Student: A phenylalanine stands out in this site, flanked by proline and glycine in a loop. It belongs to the probable endolytic peptidoglycan transglycosylase RlpA from Myxococcota, and the binder is a nanobody.

The target sequence is MSQRARASRAILALLLAIAACSSPAKPPTKKPPPKAWSGTQTGLATWYGGKHHGGPTASGERFDKRALTAAHRTLKMQTRVRVTNKKNGRSVIVRINDRGPFGNAKRIIDVSEKAAEVLDMIEAGVVPVTVEIIK

The starting nanobody is QVQLVESGGGLVQSGDSLRLSCTASGRSIEDYGVGWYRQAPGKRRELVADIITEDDIKYADSVKGRFTISRDNTKDTVYLQMNSLKPEDTAVYYCNARQTSYGPNYWGKGTQVTVSS

Predicted structure:
């Protein structure tokens, strides 16, 4: 057997060892972790304008500006959360029935117009909040 | 209303690279999730790459490792860097922007990418 046959087997074993040694730790991901099990999230809230009333949502429901509902990127549909406005301490319980907000990762929830009224955030438009899963 | 203009398409050979641009006007691109879609003749439009937020980026399996989506908010532009192009990547490429799932989707008119063997 030539030295080349032995080198070929060593190269194959090295490739397998490299694959095993290079079985990387999970690549860096910018995905936020699933939030359903964490229970609490901090970030910015915005609210849906009234002109969106009657439009479709990701849950299949139509958006009702008078309902206590919200959009969230990852929470399971129908999850109930307590949203607390950190500037004034007001809170409201909303049901997740939509997906979003997209774009800015610091914006974690879009609440209905009615929820924004309860939070006293209509004029501010964007407020810091905590979002806490209930039940 | 955000308006989107794609550019950078063209005719290239297999193995070449192209960089597509999607430039927004009317509104800042940073407040949108932005995706690239493509449609080849006789096929359904498919997602290629999507920036949902700066921390949440998705790729179609067929382009992973070859294509990179990025955003430059100072230029209101989203890029698709396409490396190691194959004839199967031939399509019209469309830019899409959206803020929420019930809000309007904004589409550009598309840019043709043709990859010859």

Tutor: That is the target's F102, with both chains numbered sequentially rather than by an antibody scheme. All structures and binding changes here are computed, and no measurement confirms them. Each trial makes a mutation in the best design so far, the incumbent, and is compared with it.

Student: The first trial is D to G at position 56, in the binder's CDR2. The aspartate has no steady contact with the target. What happens?

Tutor: The predicted effect is negative, and the variant has no reliable pose. Lost contacts cannot explain that, though glycine may make the loop too flexible.

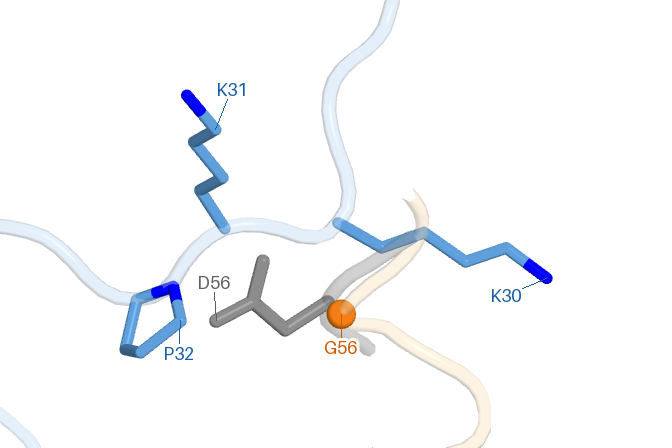
D to G at position 56 near the target's K30, K31 and P32, with the old side chain gray, the new one orange and target residues blue. Dashes in these pictures mark polar contacts in a single prediction; a bond that most other predictions lack is treated as absent in the text.

Student: What about R to K at position 98, in CDR3? The arginine rests against the target's F102.

Tutor: Predicted affinity falls, and the binder's placement becomes uncertain. Lysine keeps the charge, so perhaps what matters is arginine's flat guanidinium group, which can lie against an aromatic ring.

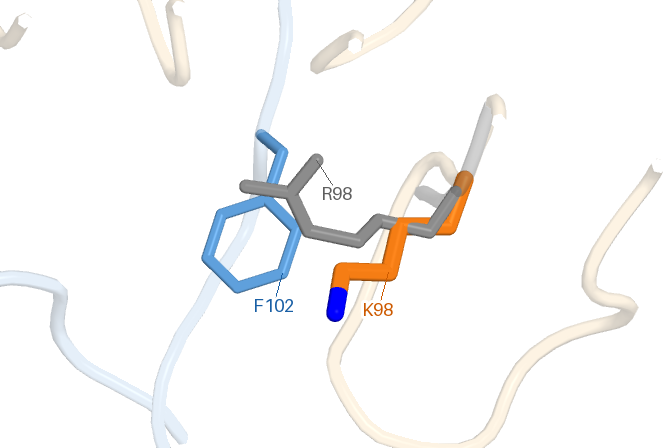
R to K at position 98, beside the target's F102.

Student: Next is K to W at position 58, a CDR2 residue with no lasting hold on the target.

Tutor: It comes out far behind in the prediction, without a dependable pose. The contacts offer no explanation. A bulky indole might disturb the binder's own surface.

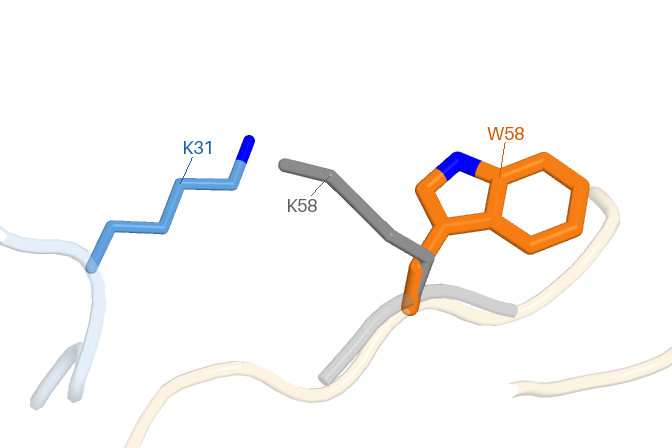
K to W at position 58, with the target's K31.

Student: And T to F at position 100? This CDR3 threonine only grazes the target's R99, F102 and D110.

Tutor: That is predicted to diminish binding sharply, and no convincing arrangement emerges. A broad, rigid ring may not fit among those residues.

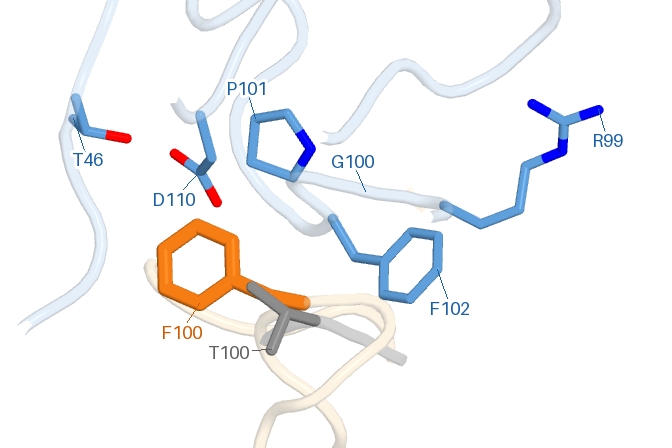
T to F at position 100, among target residues including R99, F102 and D110.

Student: How does the same lightly touching threonine respond to T to I at position 100?

Tutor: Predicted affinity is about level, so the starting design stays the incumbent. The pose shifts, and isoleucine brushes the same three target residues plus A71 and D98. Branched like threonine, it seems to fit without gaining any real grip.

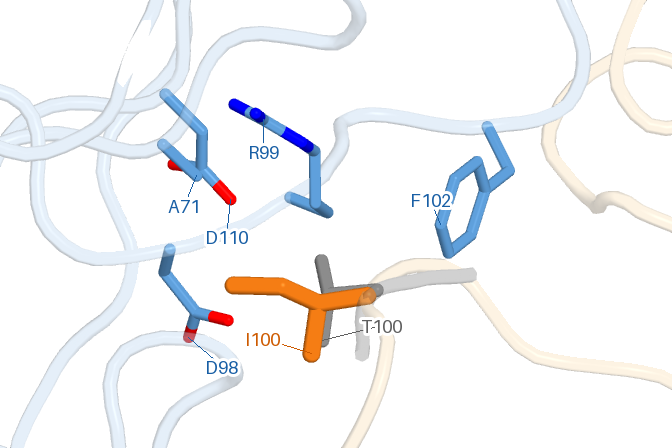
T to I at position 100, with the target's A71, D98, R99, F102 and D110.

Student: Then comes T to A at position 53, in CDR2, where threonine lies against the target's R73, G103 and A105.

Tutor: The variant comes out behind in the prediction, and its pose is doubtful. Alanine probably leaves a gap that threonine's methyl and hydroxyl groups fill.

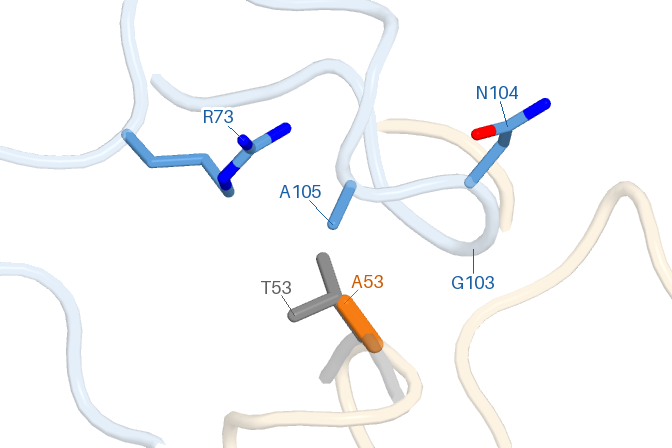
T to A at position 53, facing the target's R73, G103, N104 and A105.

Student: Next door is I to D at position 52. The isoleucine presses on the target's F102, and its backbone hydrogen-bonds to that of G103.

Tutor: The predicted effect is strongly negative, with no trustworthy pose. Aspartate likely pays to shed its water and gives the ring little nonpolar surface in return.

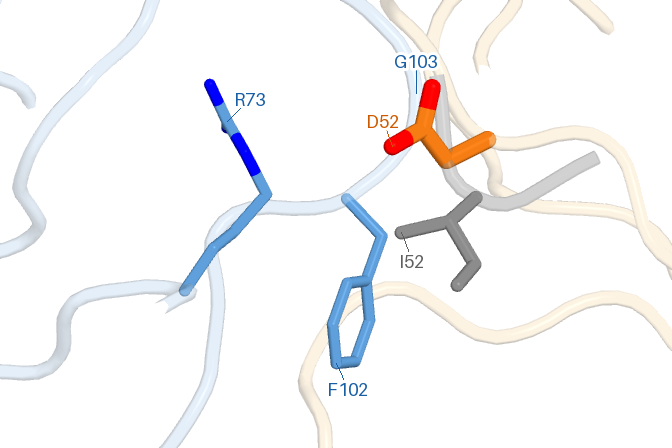
I to D at position 52, by the target's R73, F102 and G103.

Student: What of D to E at position 55? This CDR2 aspartate just skims the target's K31 and A105.

Tutor: The prediction is essentially a tie, and the mutation is not kept. In a shifted pose, glutamate skims only the target's A105. This edge position apparently accepts either acid.

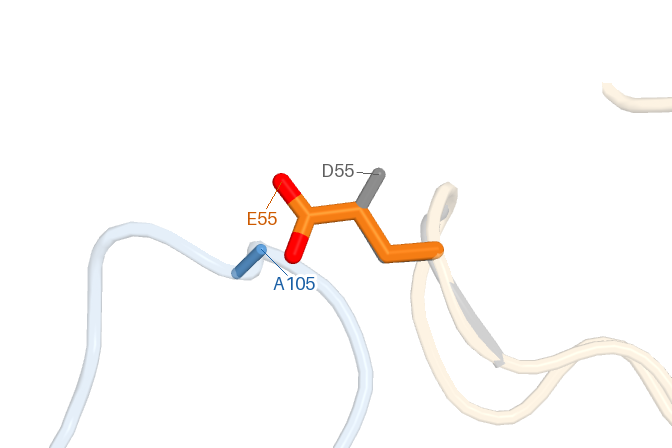
D to E at position 55, near the target's A105.

Student: In CDR1, the binder's D31 forms a salt bridge with the target's R107. What does D to Q at position 31 do?

Tutor: It is predicted to diminish binding, and the complex is no longer well defined. Glutamine can hydrogen-bond but has no charge, which suggests the ion pair matters.

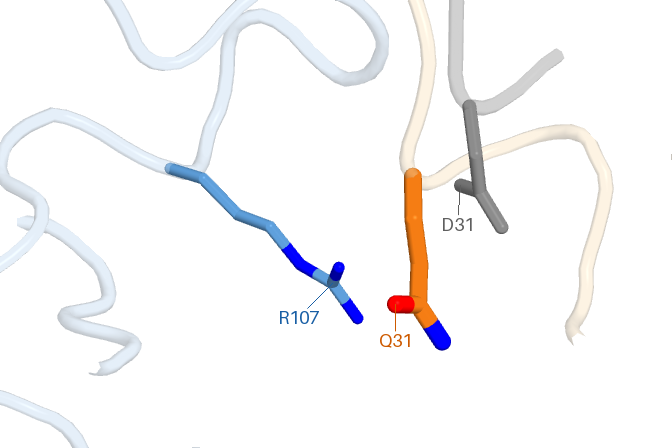
D to Q at position 31, opposite the target's R107.

Student: Now I to T at position 52, again replacing the isoleucine that meets the target's F102 and G103.

Tutor: Predicted affinity falls steeply, and the pose is unresolved. Threonine keeps the branching but is smaller and more polar. With the aspartate result, this suggests the position needs hydrophobic bulk.

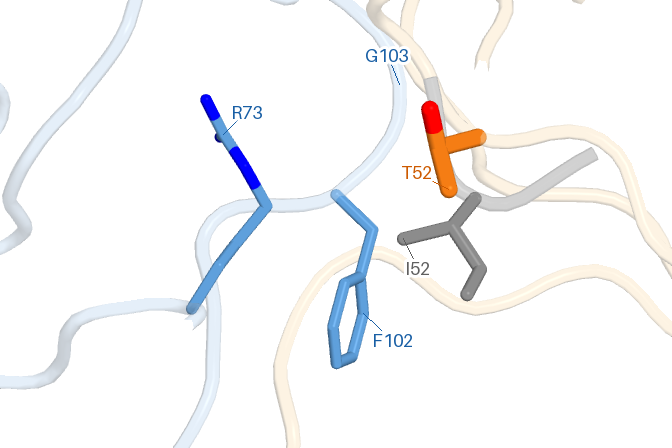
I to T at position 52, with the target's R73, F102 and G103.

Student: How about G to E at position 33? That CDR1 glycine makes only faint contact with the target's F102 and G103.

Tutor: The predicted effect is negative, and the binder has no secure placement. Glycine may leave room for the target's loop, which a long, charged side chain would crowd.

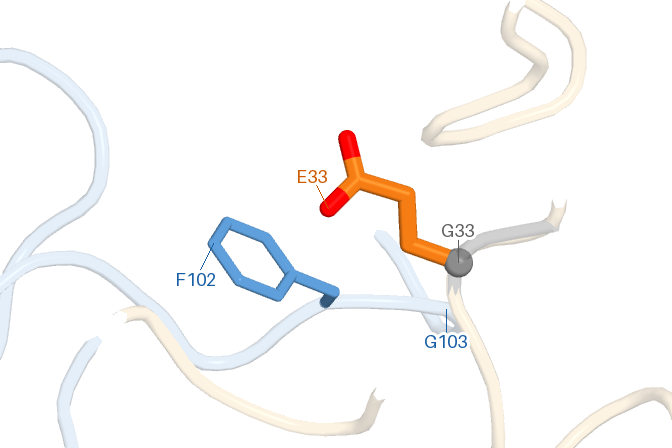
G to E at position 33, close to the target's F102 and G103.

Student: And R to G at position 98, the arginine lying on the target's F102?

Tutor: This comes out far behind in the prediction, with no credible pose. Glycine removes the whole side chain and may also loosen CDR3. The setback exceeds that with lysine, perhaps because lysine still offers the ring some cover.

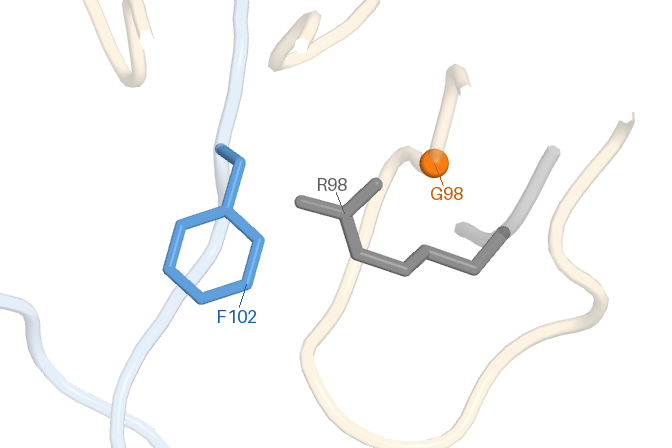
R to G at position 98, next to the target's F102.

Student: Next is S to L at position 101, in CDR3. Serine hydrogen-bonds to the target's D98, touches F102 and shares a backbone hydrogen bond with R99.

Tutor: Predicted affinity rises, and this variant becomes the incumbent. Leucine gives up the bond to the target's D98, keeps the backbone bond and nestles against both R99 and F102. The pose shifts, and the binder's E30 gains a hydrogen bond to the target's N104 and contact with R107. Added nonpolar packing plausibly outweighs the lost bond, though E30 may contribute.

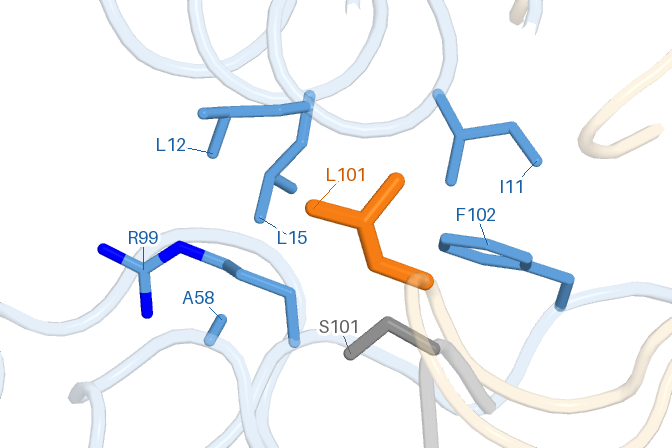
S to L at position 101, with target residues including A58, R99 and F102.

Student: With that leucine in place, what does K to W at position 58 do? The lysine still makes no consistent target contact.

Tutor: The predicted effect is strongly negative, and the pose is again unreliable. The leucine does not rescue it, and the contacts give no reason why.

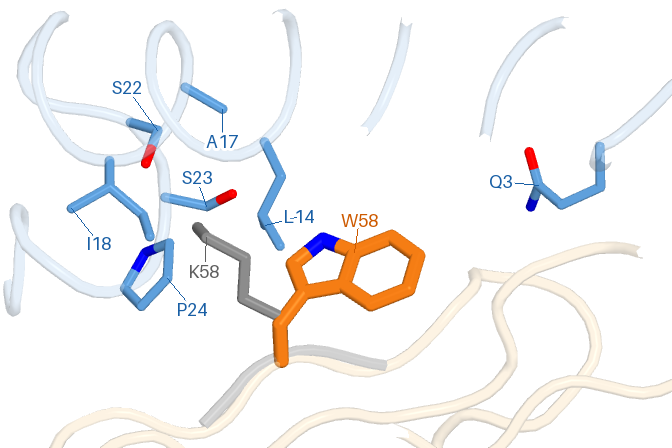
K to W at position 58, with target residues including L14, A17 and I18.

Student: Then T to R at position 100. In the incumbent, this threonine sits against the target's Y48.

Tutor: It is predicted to boost binding, and joins the leucine in a new incumbent. Arginine lies along the target's Y48 and R99, hydrogen-bonds to H52 and forms a salt bridge with D110. As the pose shifts, the binder's L101 reaches the target's A58, while the binder's E30 loses its packing and salt bridge with the target's R107.

A flexible chain with a charged tip can probably reach polar partners that isoleucine and phenylalanine cannot use. Those two mutations predate the leucine, though, so the comparison is imperfect.

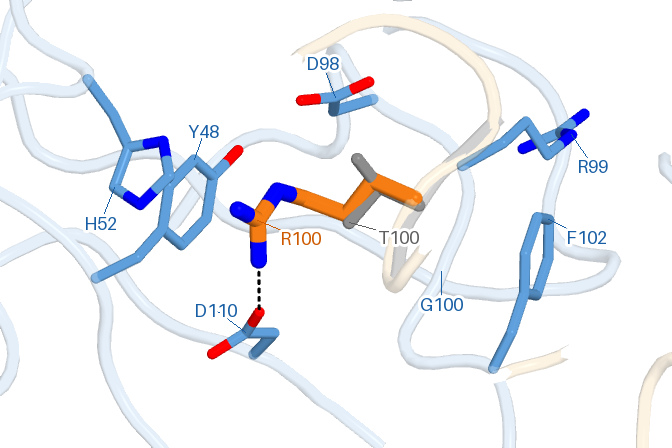
T to R at position 100, among target residues including Y48, H52, R99 and D110.

Student: What about Y to V at position 59, a CDR2 tyrosine with no regular partner on the target?

Tutor: The predicted effect is roughly neutral, so the incumbent stands. The pose moves, but valine finds no steady partner either. The ring seems to contribute little to this interface.

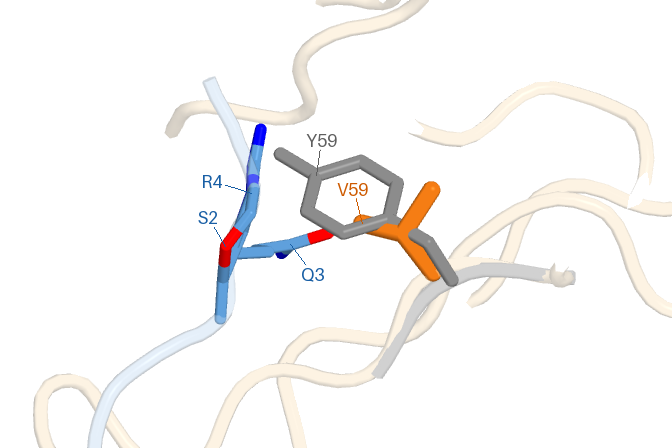
Y to V at position 59, with the target's S2, Q3 and R4.

Student: Now K to W at position 58 on the design carrying both leucine and arginine. The lysine remains without stable target contact.

Tutor: Predicted affinity falls a long way, and the placement is uncertain. The same result on three backgrounds suggests a problem with tryptophan here, although the contacts do not reveal it.

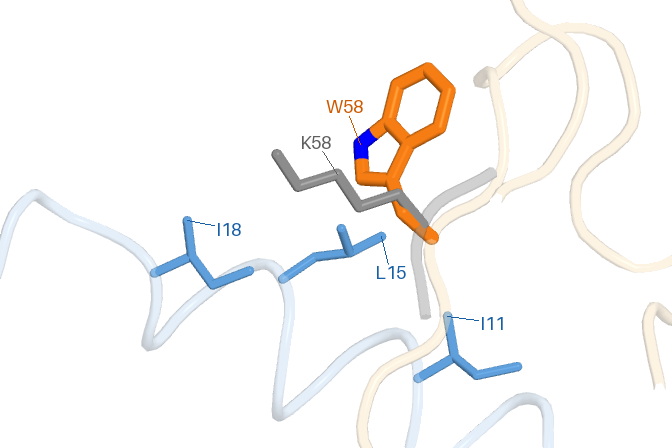
K to W at position 58, with the target's I11, L15 and I18.

Student: And Y to E at position 102? The binder's tyrosine, in CDR3, rests on the target's P56, T57 and A58.

Tutor: It comes out ahead in the prediction and becomes the incumbent. Glutamate touches the same three residues, while the pose shifts and the binder's R100 gains packing against the target's A71. The unchanged partners do not explain the gain, but a slimmer side chain may let CDR3 settle more closely.

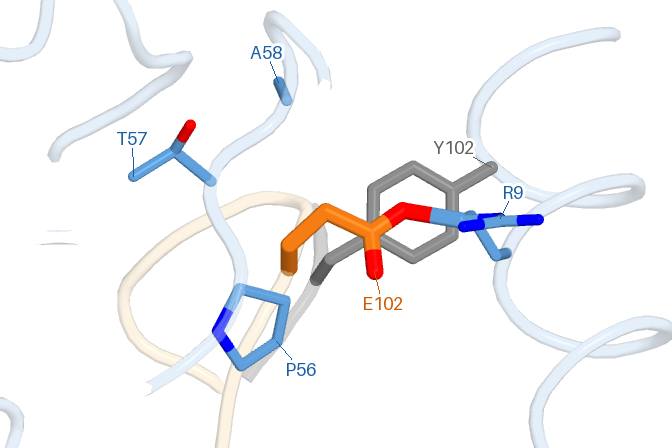
Y to E at position 102, with the target's R9, P56, T57 and A58.

Student: Which design is best overall?

Tutor: The one combining T to R at position 100, S to L at position 101 and Y to E at position 102. It comes out far ahead of the start in the prediction, and its interface is modelled with confidence.

Its sequence is QVQLVESGGGLVQSGDSLRLSCTASGRSIEDYGVGWYRQAPGKRRELVADIITEDDIKYADSVKGRFTISRDNTKDTVYLQMNSLKPEDTAVYYCNARQRLEGPNYWGKGTQVTVSS

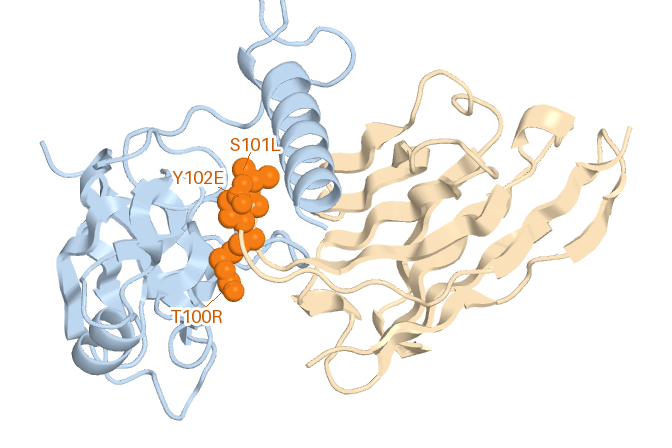
The whole final complex, with the target pale blue, the binder pale orange and the side chains that differ from the start as orange spheres.

Student: So what does this target want from a binder?

Tutor: The predictions favor surrounding the target's F102 with hydrophobic side chains at binder positions 52 and 101 and arginine at 98. They favor threonine at 53, against the target's R73, G103 and A105, and glycine at 33, where room seems scarce. Hydrogen bonds from the binder's E30, I52, E54, framework R71 and Q99 also hold the backbone of the target's loop from F102 to A105.

Around that core, the predictions favor complementary charges: aspartate at binder position 31 for the target's R107, and arginine at 100 for the target's D110 and H52. At binder position 102, glutamate is preferred to tyrosine, while 55 and 59 tolerate the substitutions tried.

In the binder, they argue against small polar residues at 52, lysine or glycine at 98, alanine at 53, glutamate at 33, phenylalanine at 100 and losing the charge at 31. Glycine at 56 and tryptophan at 58 are also disfavored, even though neither position steadily touches the target.